# Fitting a minibinder to a phage head-tail connector protein

The binder covers a largely helical surface on a phage gp6-like head-tail connector protein from Pseudomonadota, where nonpolar side chains lie among histidines and glutamates. It is a 78-residue minibinder that meets this surface with two helices.

Target sequence: MSTVALGDAKAHLNVEHSDDDTYIQGLIDAAEDHVAQYLNRDLPWKDDLGQEVSVPASVIAAIKLLIGTLYEVRETTVVGTIVSEVPAFTHLLAPYRVDWGI

Starting binder: QHHNNPNRRRLPRREARIYGVIFRHSLKIARSLIEAGKDPAMIAAMLEGMLDQADQYEGVDFDYDENDELLEDARRRQ

Folding the sequences together gives this model.
């Protein structure tokens, strides 16, 4: 099951019909994979106490940012690269990234 | 501040359009988080990132659409 529900993604995209549901689910999967790689963690992951984490709202927001961008821009690789450098994206994810301190 | 490019405010046109799309979705996300009553610190971080990005980039195209790309390329092709 994806971390971002299809309905939440569709609300973000302002899509009310069901014609793109399969396509949007594919974008969700791609965006979650990208964010997981960025965080250097599985989604969901375990916290420092060993418990599986409900994915934080800021991580969900970052996934939605990527989903929205991918839905409007057909260049998946370029989008992933650019989004990873965007301060809004990195600020949402920084508290949860494995590679460094805050 | 390390790795700041003195001229990074000028993006290639394609990238500027992508950043514009990113801005619009960032605002949608901030609105959704406010409506859900989420932690103000998280929303502030999101908005701070958006403001920092706006300060760093020129030519951001908020209305980018792949179909619009043909029209924009034609305009630039003079």

All structures and outcomes here are computed predictions, untested by experiment. Each design makes one mutation in the incumbent, the best binder so far, and is compared with it.

## Design 1

Problem: Which direction does predicted binding move when binder glycine 49 changes to tryptophan?

Solution: Upward. In the second helix, Gly49 only grazes the target's Pro87, Ala88 and His91, whereas tryptophan rests against Pro87 and His91, plausibly filling out a sparse contact. Binder Leu33 and Met42 also gain contacts, while Arg14 and His25 lose some. This design becomes the incumbent.

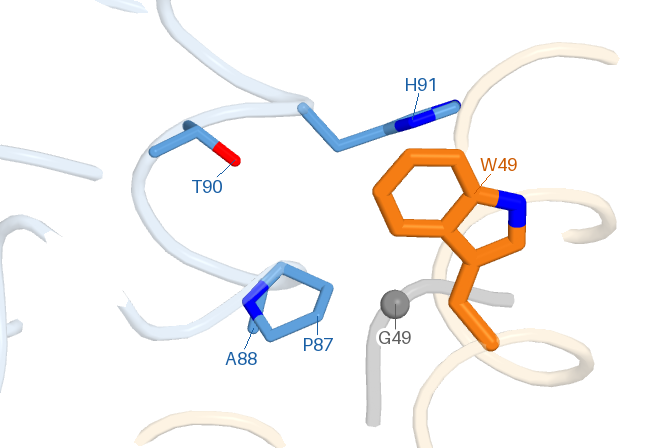
Glycine 49 to tryptophan near Pro87, Ala88 and His91, with the old side chain gray, the new one orange and target residues blue. Throughout, dashed lines are the polar contacts of just the one model drawn; some don't hold up in repeat predictions, and the text doesn't count them.

## Design 2

Problem: Does modelled binding survive the mutation of binder histidine 25 to leucine intact?

Solution: No, it weakens sharply. His25, in the first helix, hydrogen-bonds to the target's His12, Glu72 and Gly68 backbone. With leucine, no reliable bound structure emerges. Its hydrocarbon side chain cannot form hydrogen bonds, which probably leaves this polar site unsatisfied.

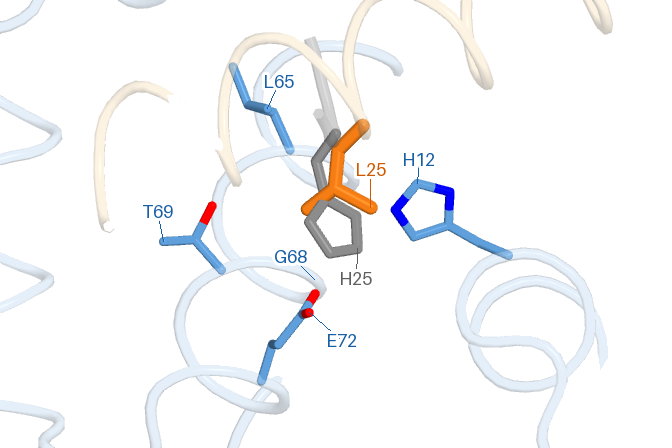
Histidine 25 to leucine, with target His12, Gly68 and Glu72.

## Design 3

Problem: Is changing binder valine 21 to leucine expected to be deleterious to binding?

Solution: Yes, strongly. Val21, in the first helix, nestles against the target's Thr69, Glu72 and Val73. Leucine keeps only Glu72, and a new contact between binder His25 and that glutamate does not compensate. The site appears to suit a short, branched side chain.

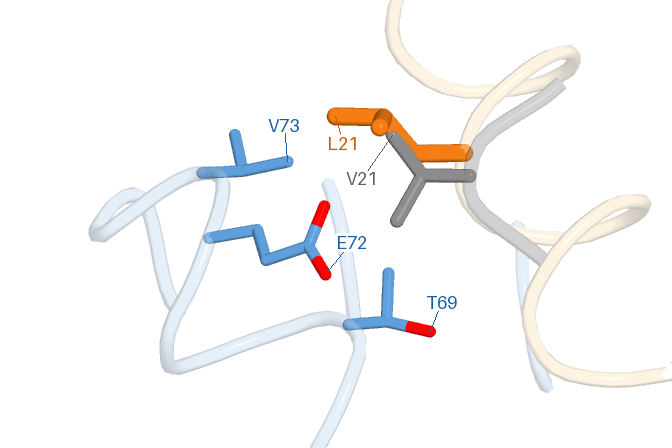
Valine 21 to leucine, with target Thr69, Glu72 and Val73.

## Design 4

Problem: Would the binder be predicted to bind better or worse after its arginine 24 becomes glycine?

Solution: Worse. Arg24 forms a salt bridge from the first helix to the target's Glu72, while glycine makes no lasting contact. Binder Met42 also leaves target His91. The missing charge pair is a likely cause, though glycine may also loosen the helix.

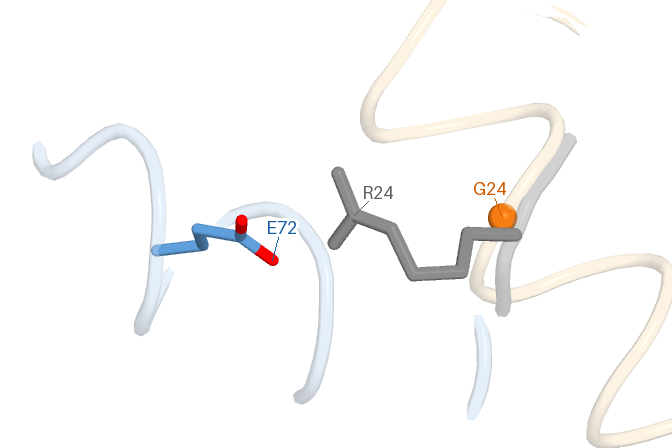
Arginine 24 to glycine, with target Glu72.

## Design 5

Problem: Does changing binder methionine 42 to tyrosine disrupt the modelled association with the target?

Solution: Yes, association is disrupted. Met42, in the second helix, lies against the target's His91 and Leu92. Tyrosine gives these up for Pro95, suggesting that a rigid ring cannot settle where the flexible methionine does.

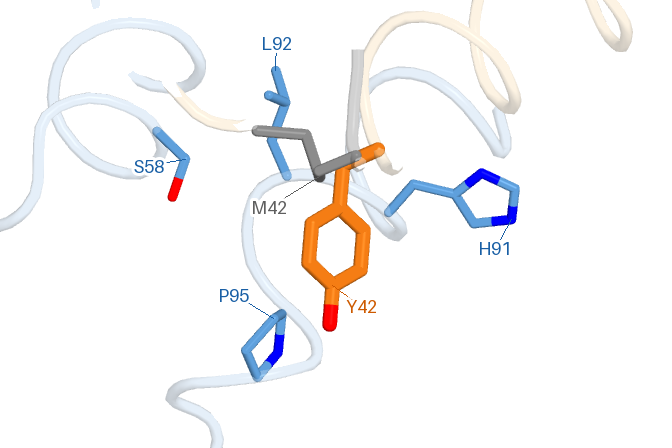
Methionine 42 to tyrosine, with target His91, Leu92 and Pro95.

## Design 6

Problem: What happens to predicted affinity when binder isoleucine 22 becomes methionine?

Solution: Affinity falls steeply. Ile22 projects from the first helix into a mostly nonpolar patch formed by the target's Thr69, Ile82, Val83 and Val86. The methionine design cannot be placed on the target with any certainty. Both residues are hydrophobic, so the loss of a compact, branched shape may be what matters.

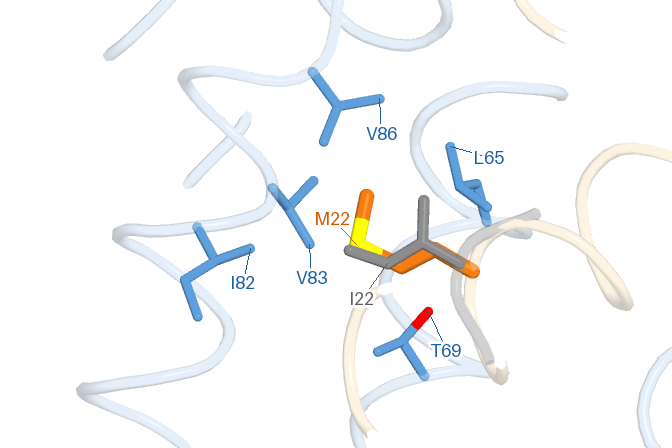
Isoleucine 22 to methionine, with target Thr69, Ile82, Val83 and Val86.

## Design 7

Problem: Which way does computed binding move when binder tyrosine 19 changes to phenylalanine?

Solution: Downward. Either ring, on the first helix, leans on the target's Ile82 and Val86, although binder Met42 loses touch with target His91 after the mutation. Only a hydroxyl is removed, and the local contacts do not explain its value.

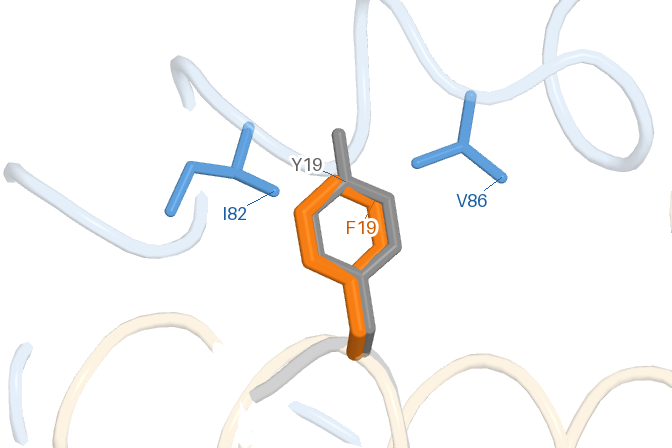
Tyrosine 19 to phenylalanine, with target Ile82 and Val86.

## Design 8

Problem: Does predicted binding stay intact when binder tryptophan 49 becomes phenylalanine?

Solution: No, it weakens greatly. Trp49 contacts the target's Pro87 and His91, but phenylalanine yields no dependable complex. An aromatic ring alone is evidently not enough, and the contacts leave unclear why this one fares so poorly.

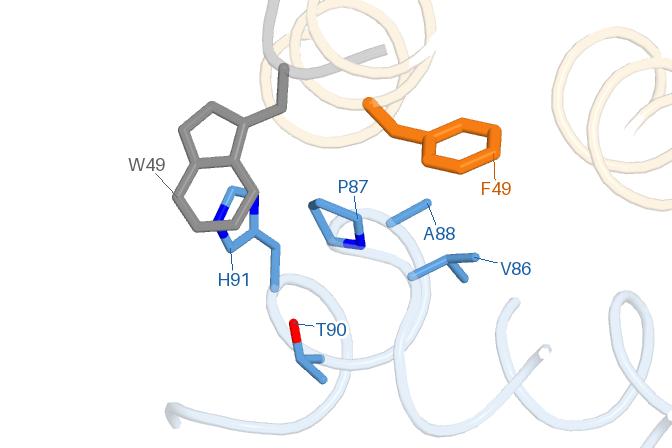
Tryptophan 49 to phenylalanine, with target Pro87 and His91.

## Design 9

Problem: Is the mutation of binder isoleucine 29 to threonine deleterious to modelled binding?

Solution: Yes, severely. Ile29, in the first helix, fits against the target's His12, Ala61 and Leu65. Threonine reaches only Ala61, and binder His25 loses its hydrogen bond to His12. Threonine keeps the branching but is smaller and more polar, so hydrophobic bulk seems important here.

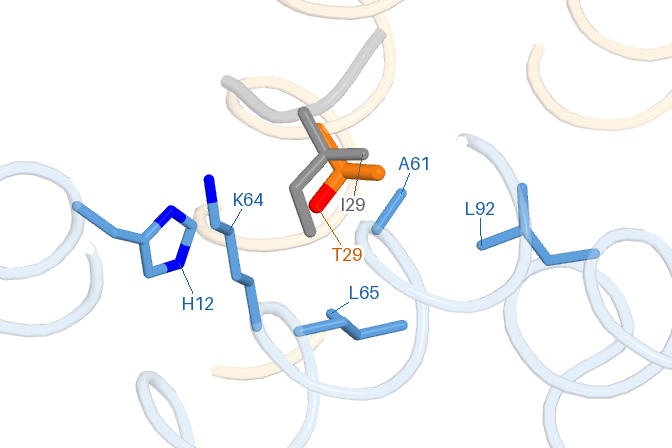
Isoleucine 29 to threonine, with target His12, Ala61 and Leu65.

## Design 10

Problem: Should we expect better or worse binding after binder serine 26 changes to arginine?

Solution: Much worse, apparently. Ser26, in the first helix, just brushes the target's Leu65 and Ala88. With arginine, the binding arrangement becomes uncertain. A long, charged side chain probably has neither room nor a partner between these nonpolar residues.

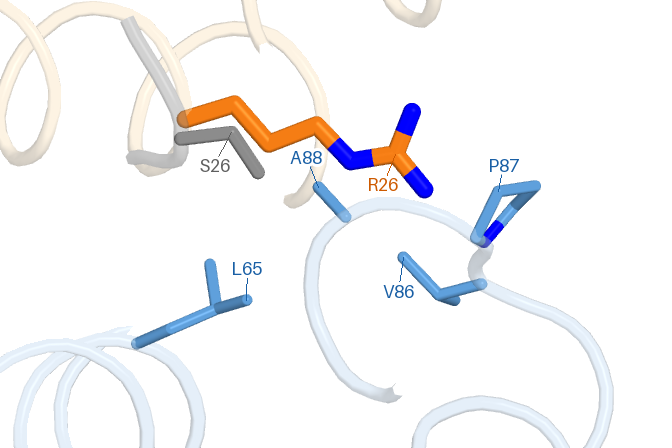
Serine 26 to arginine, with target Leu65 and Ala88.

## Design 11

Problem: Does changing binder isoleucine 22 to valine disrupt the predicted association?

Solution: No, association is about the same. Valine keeps the target's Thr69, Val83 and Val86 but no longer reaches Ile82. Elsewhere, binder Tyr19 gains a hydrogen bond to target Glu85 and binder Met50 meets target Val86, while binder His25 loses its bond to target His12. Unlike methionine, valine shares isoleucine's branching next to the backbone, which may explain the tolerance. The incumbent keeps Ile22.

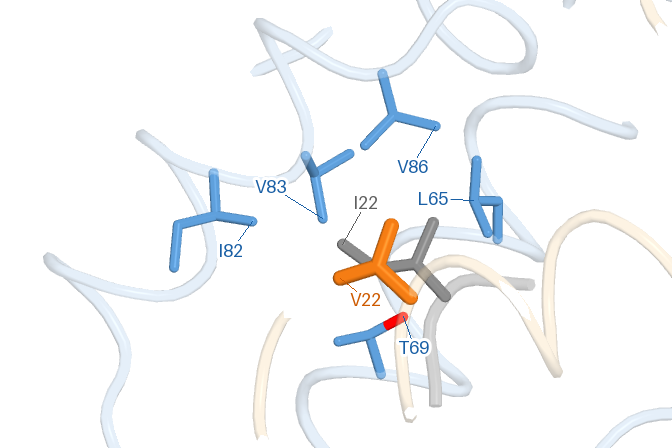
Isoleucine 22 to valine, with target Thr69, Ile82, Val83 and Val86.

## Design 12

Problem: What happens to computed affinity when binder alanine 45 becomes threonine?

Solution: Affinity falls markedly. Ala45, in the second helix, sits against the target's His91, whereas threonine holds no stable contact. Binder Met42 trades His91 for target Ser58, and binder Leu33 and Lys38 lose target Ala61 and Ala57, respectively. The larger side chain may shift the helix out of a close fit.

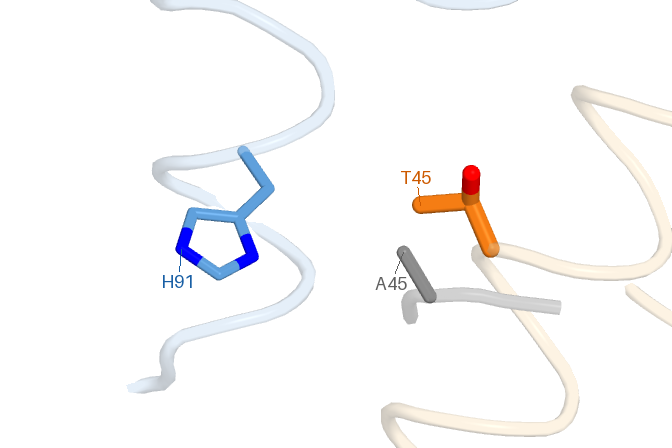
Alanine 45 to threonine, with target His91.

## Design 13

Problem: In which direction does modelled binding move when binder isoleucine 29 changes to glycine?

Solution: Far downward. Glycine removes the side chain that meets the target's His12, Ala61 and Leu65, and no trustworthy complex results. As with threonine, lost hydrophobic contact is a likely reason, perhaps compounded by a more flexible helix.

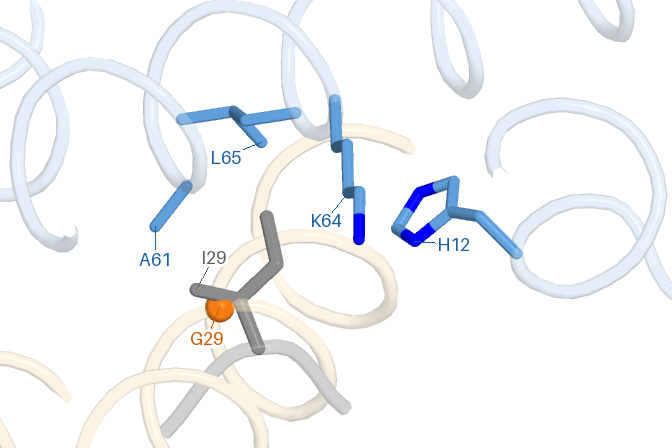
Isoleucine 29 to glycine, with target His12, Ala61 and Leu65.

## Design 14

Problem: Is binding predicted to survive the mutation of binder isoleucine 29 to arginine intact?

Solution: No, it weakens drastically. The fit against the target's His12, Ala61 and Leu65 gives way to an unresolved binding mode. Arginine offers size but brings a positive charge to a largely nonpolar site near target Lys64. Taken together, the mutations at this position suggest a need for both bulk and hydrophobicity.

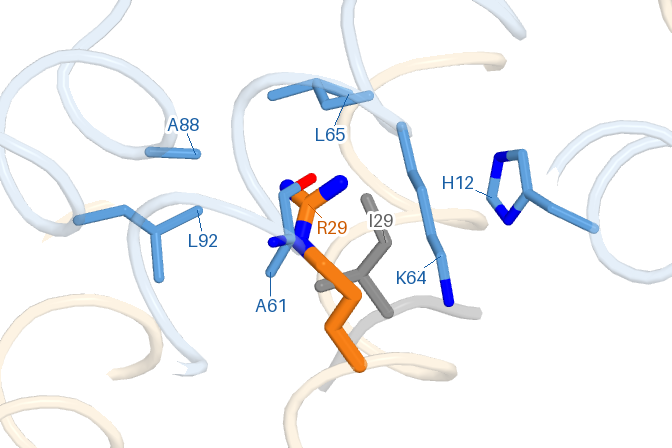
Isoleucine 29 to arginine, laid onto the earlier design's pose, with target His12, Ala61, Lys64 and Leu65.

## Design 15

Problem: Is changing binder tryptophan 49 to alanine predicted to be deleterious to binding?

Solution: No, it is highly advantageous. Tryptophan touches the target's Pro87 and His91, while alanine keeps only Pro87. Its methyl group may allow a close approach while supporting the helix better than glycine. Size alone cannot explain this position, since tryptophan beats both glycine and phenylalanine, and the contacts do not account for so large a gain. This design becomes the incumbent.

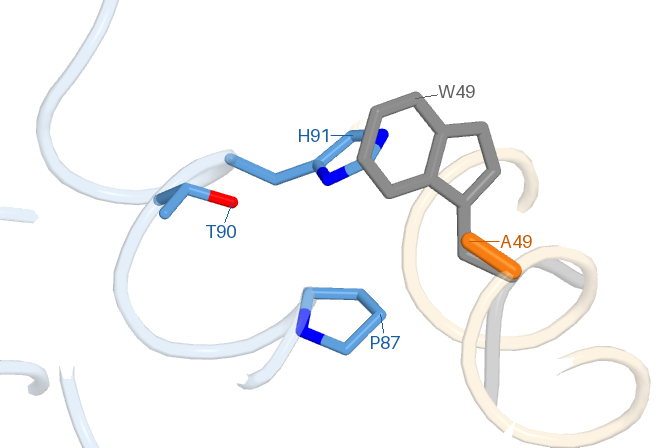
Tryptophan 49 to alanine, with target Pro87 and His91.

## Design 16

Problem: Would modelled binding be better or worse after binder histidine 25 changes to glutamine?

Solution: Better. Glutamine keeps the hydrogen bond to the target's His12 and still lies against Gly68, though it gives up the bonds to Glu72 and the Gly68 backbone. Binder Ile18 and Met50 gain target Val79 and Val86, respectively, while binder Leu33 loses target Ala57. Unlike leucine, glutamine preserves polarity, and its flexibility may let neighbouring residues settle. This design becomes the incumbent.

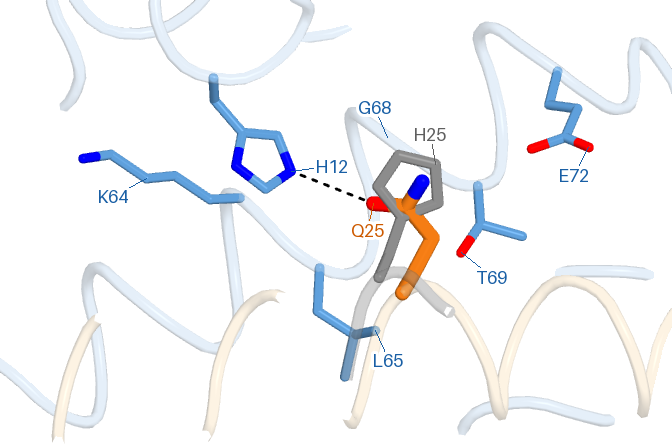
Histidine 25 to glutamine, with target His12, Gly68 and Glu72.

## The resulting binder

Design 16 is the best overall, carrying histidine 25 to glutamine and, by way of tryptophan, glycine 49 to alanine. Its interface is modelled with confidence, and its predicted binding is far better than that of the starting design.

Final binder: QHHNNPNRRRLPRREARIYGVIFRQSLKIARSLIEAGKDPAMIAAMLEAMLDQADQYEGVDFDYDENDELLEDARRRQ

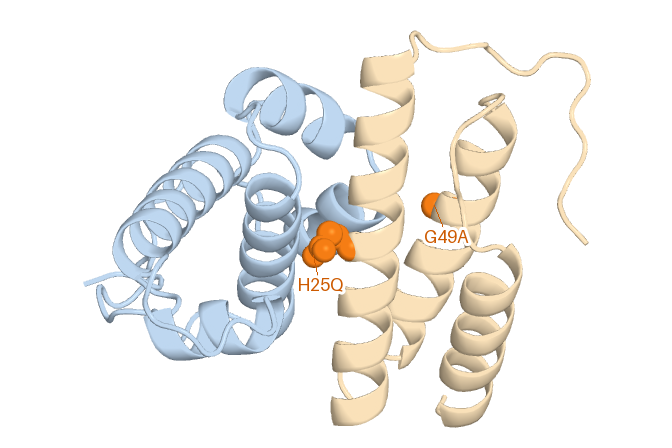
The final complex, with the target pale blue, the binder pale orange and side chains that differ from the start as orange spheres.

## What this target wants

The predictions favor compact, branched hydrophobic residues along the binder's first helix: valine at 21 against target Thr69 and Val73, isoleucine or valine at 22 against Val83 and Val86, and isoleucine at 29 against Ala61 and Leu65. Beside these, they favor a hydrogen-bonding residue at 25 facing target His12, preferably glutamine, and arginine at 24 to pair with Glu72. Tyrosine is preferred over phenylalanine at 19, and in the final model it hydrogen-bonds to target Glu85.

On the binder's second helix, they favor flexible methionine at 42 against target His91 and Leu92, and small alanines at 45 and 49 along the stretch from Pro87 to His91.

They argue against longer side chains at 21 and 22, arginine at 26 or 29, a small or polar residue at 29, glycine at 24, leucine at 25, tyrosine at 42, threonine at 45 and phenylalanine at 49. On this surface, matching shape and polarity appears to matter more than adding bulk.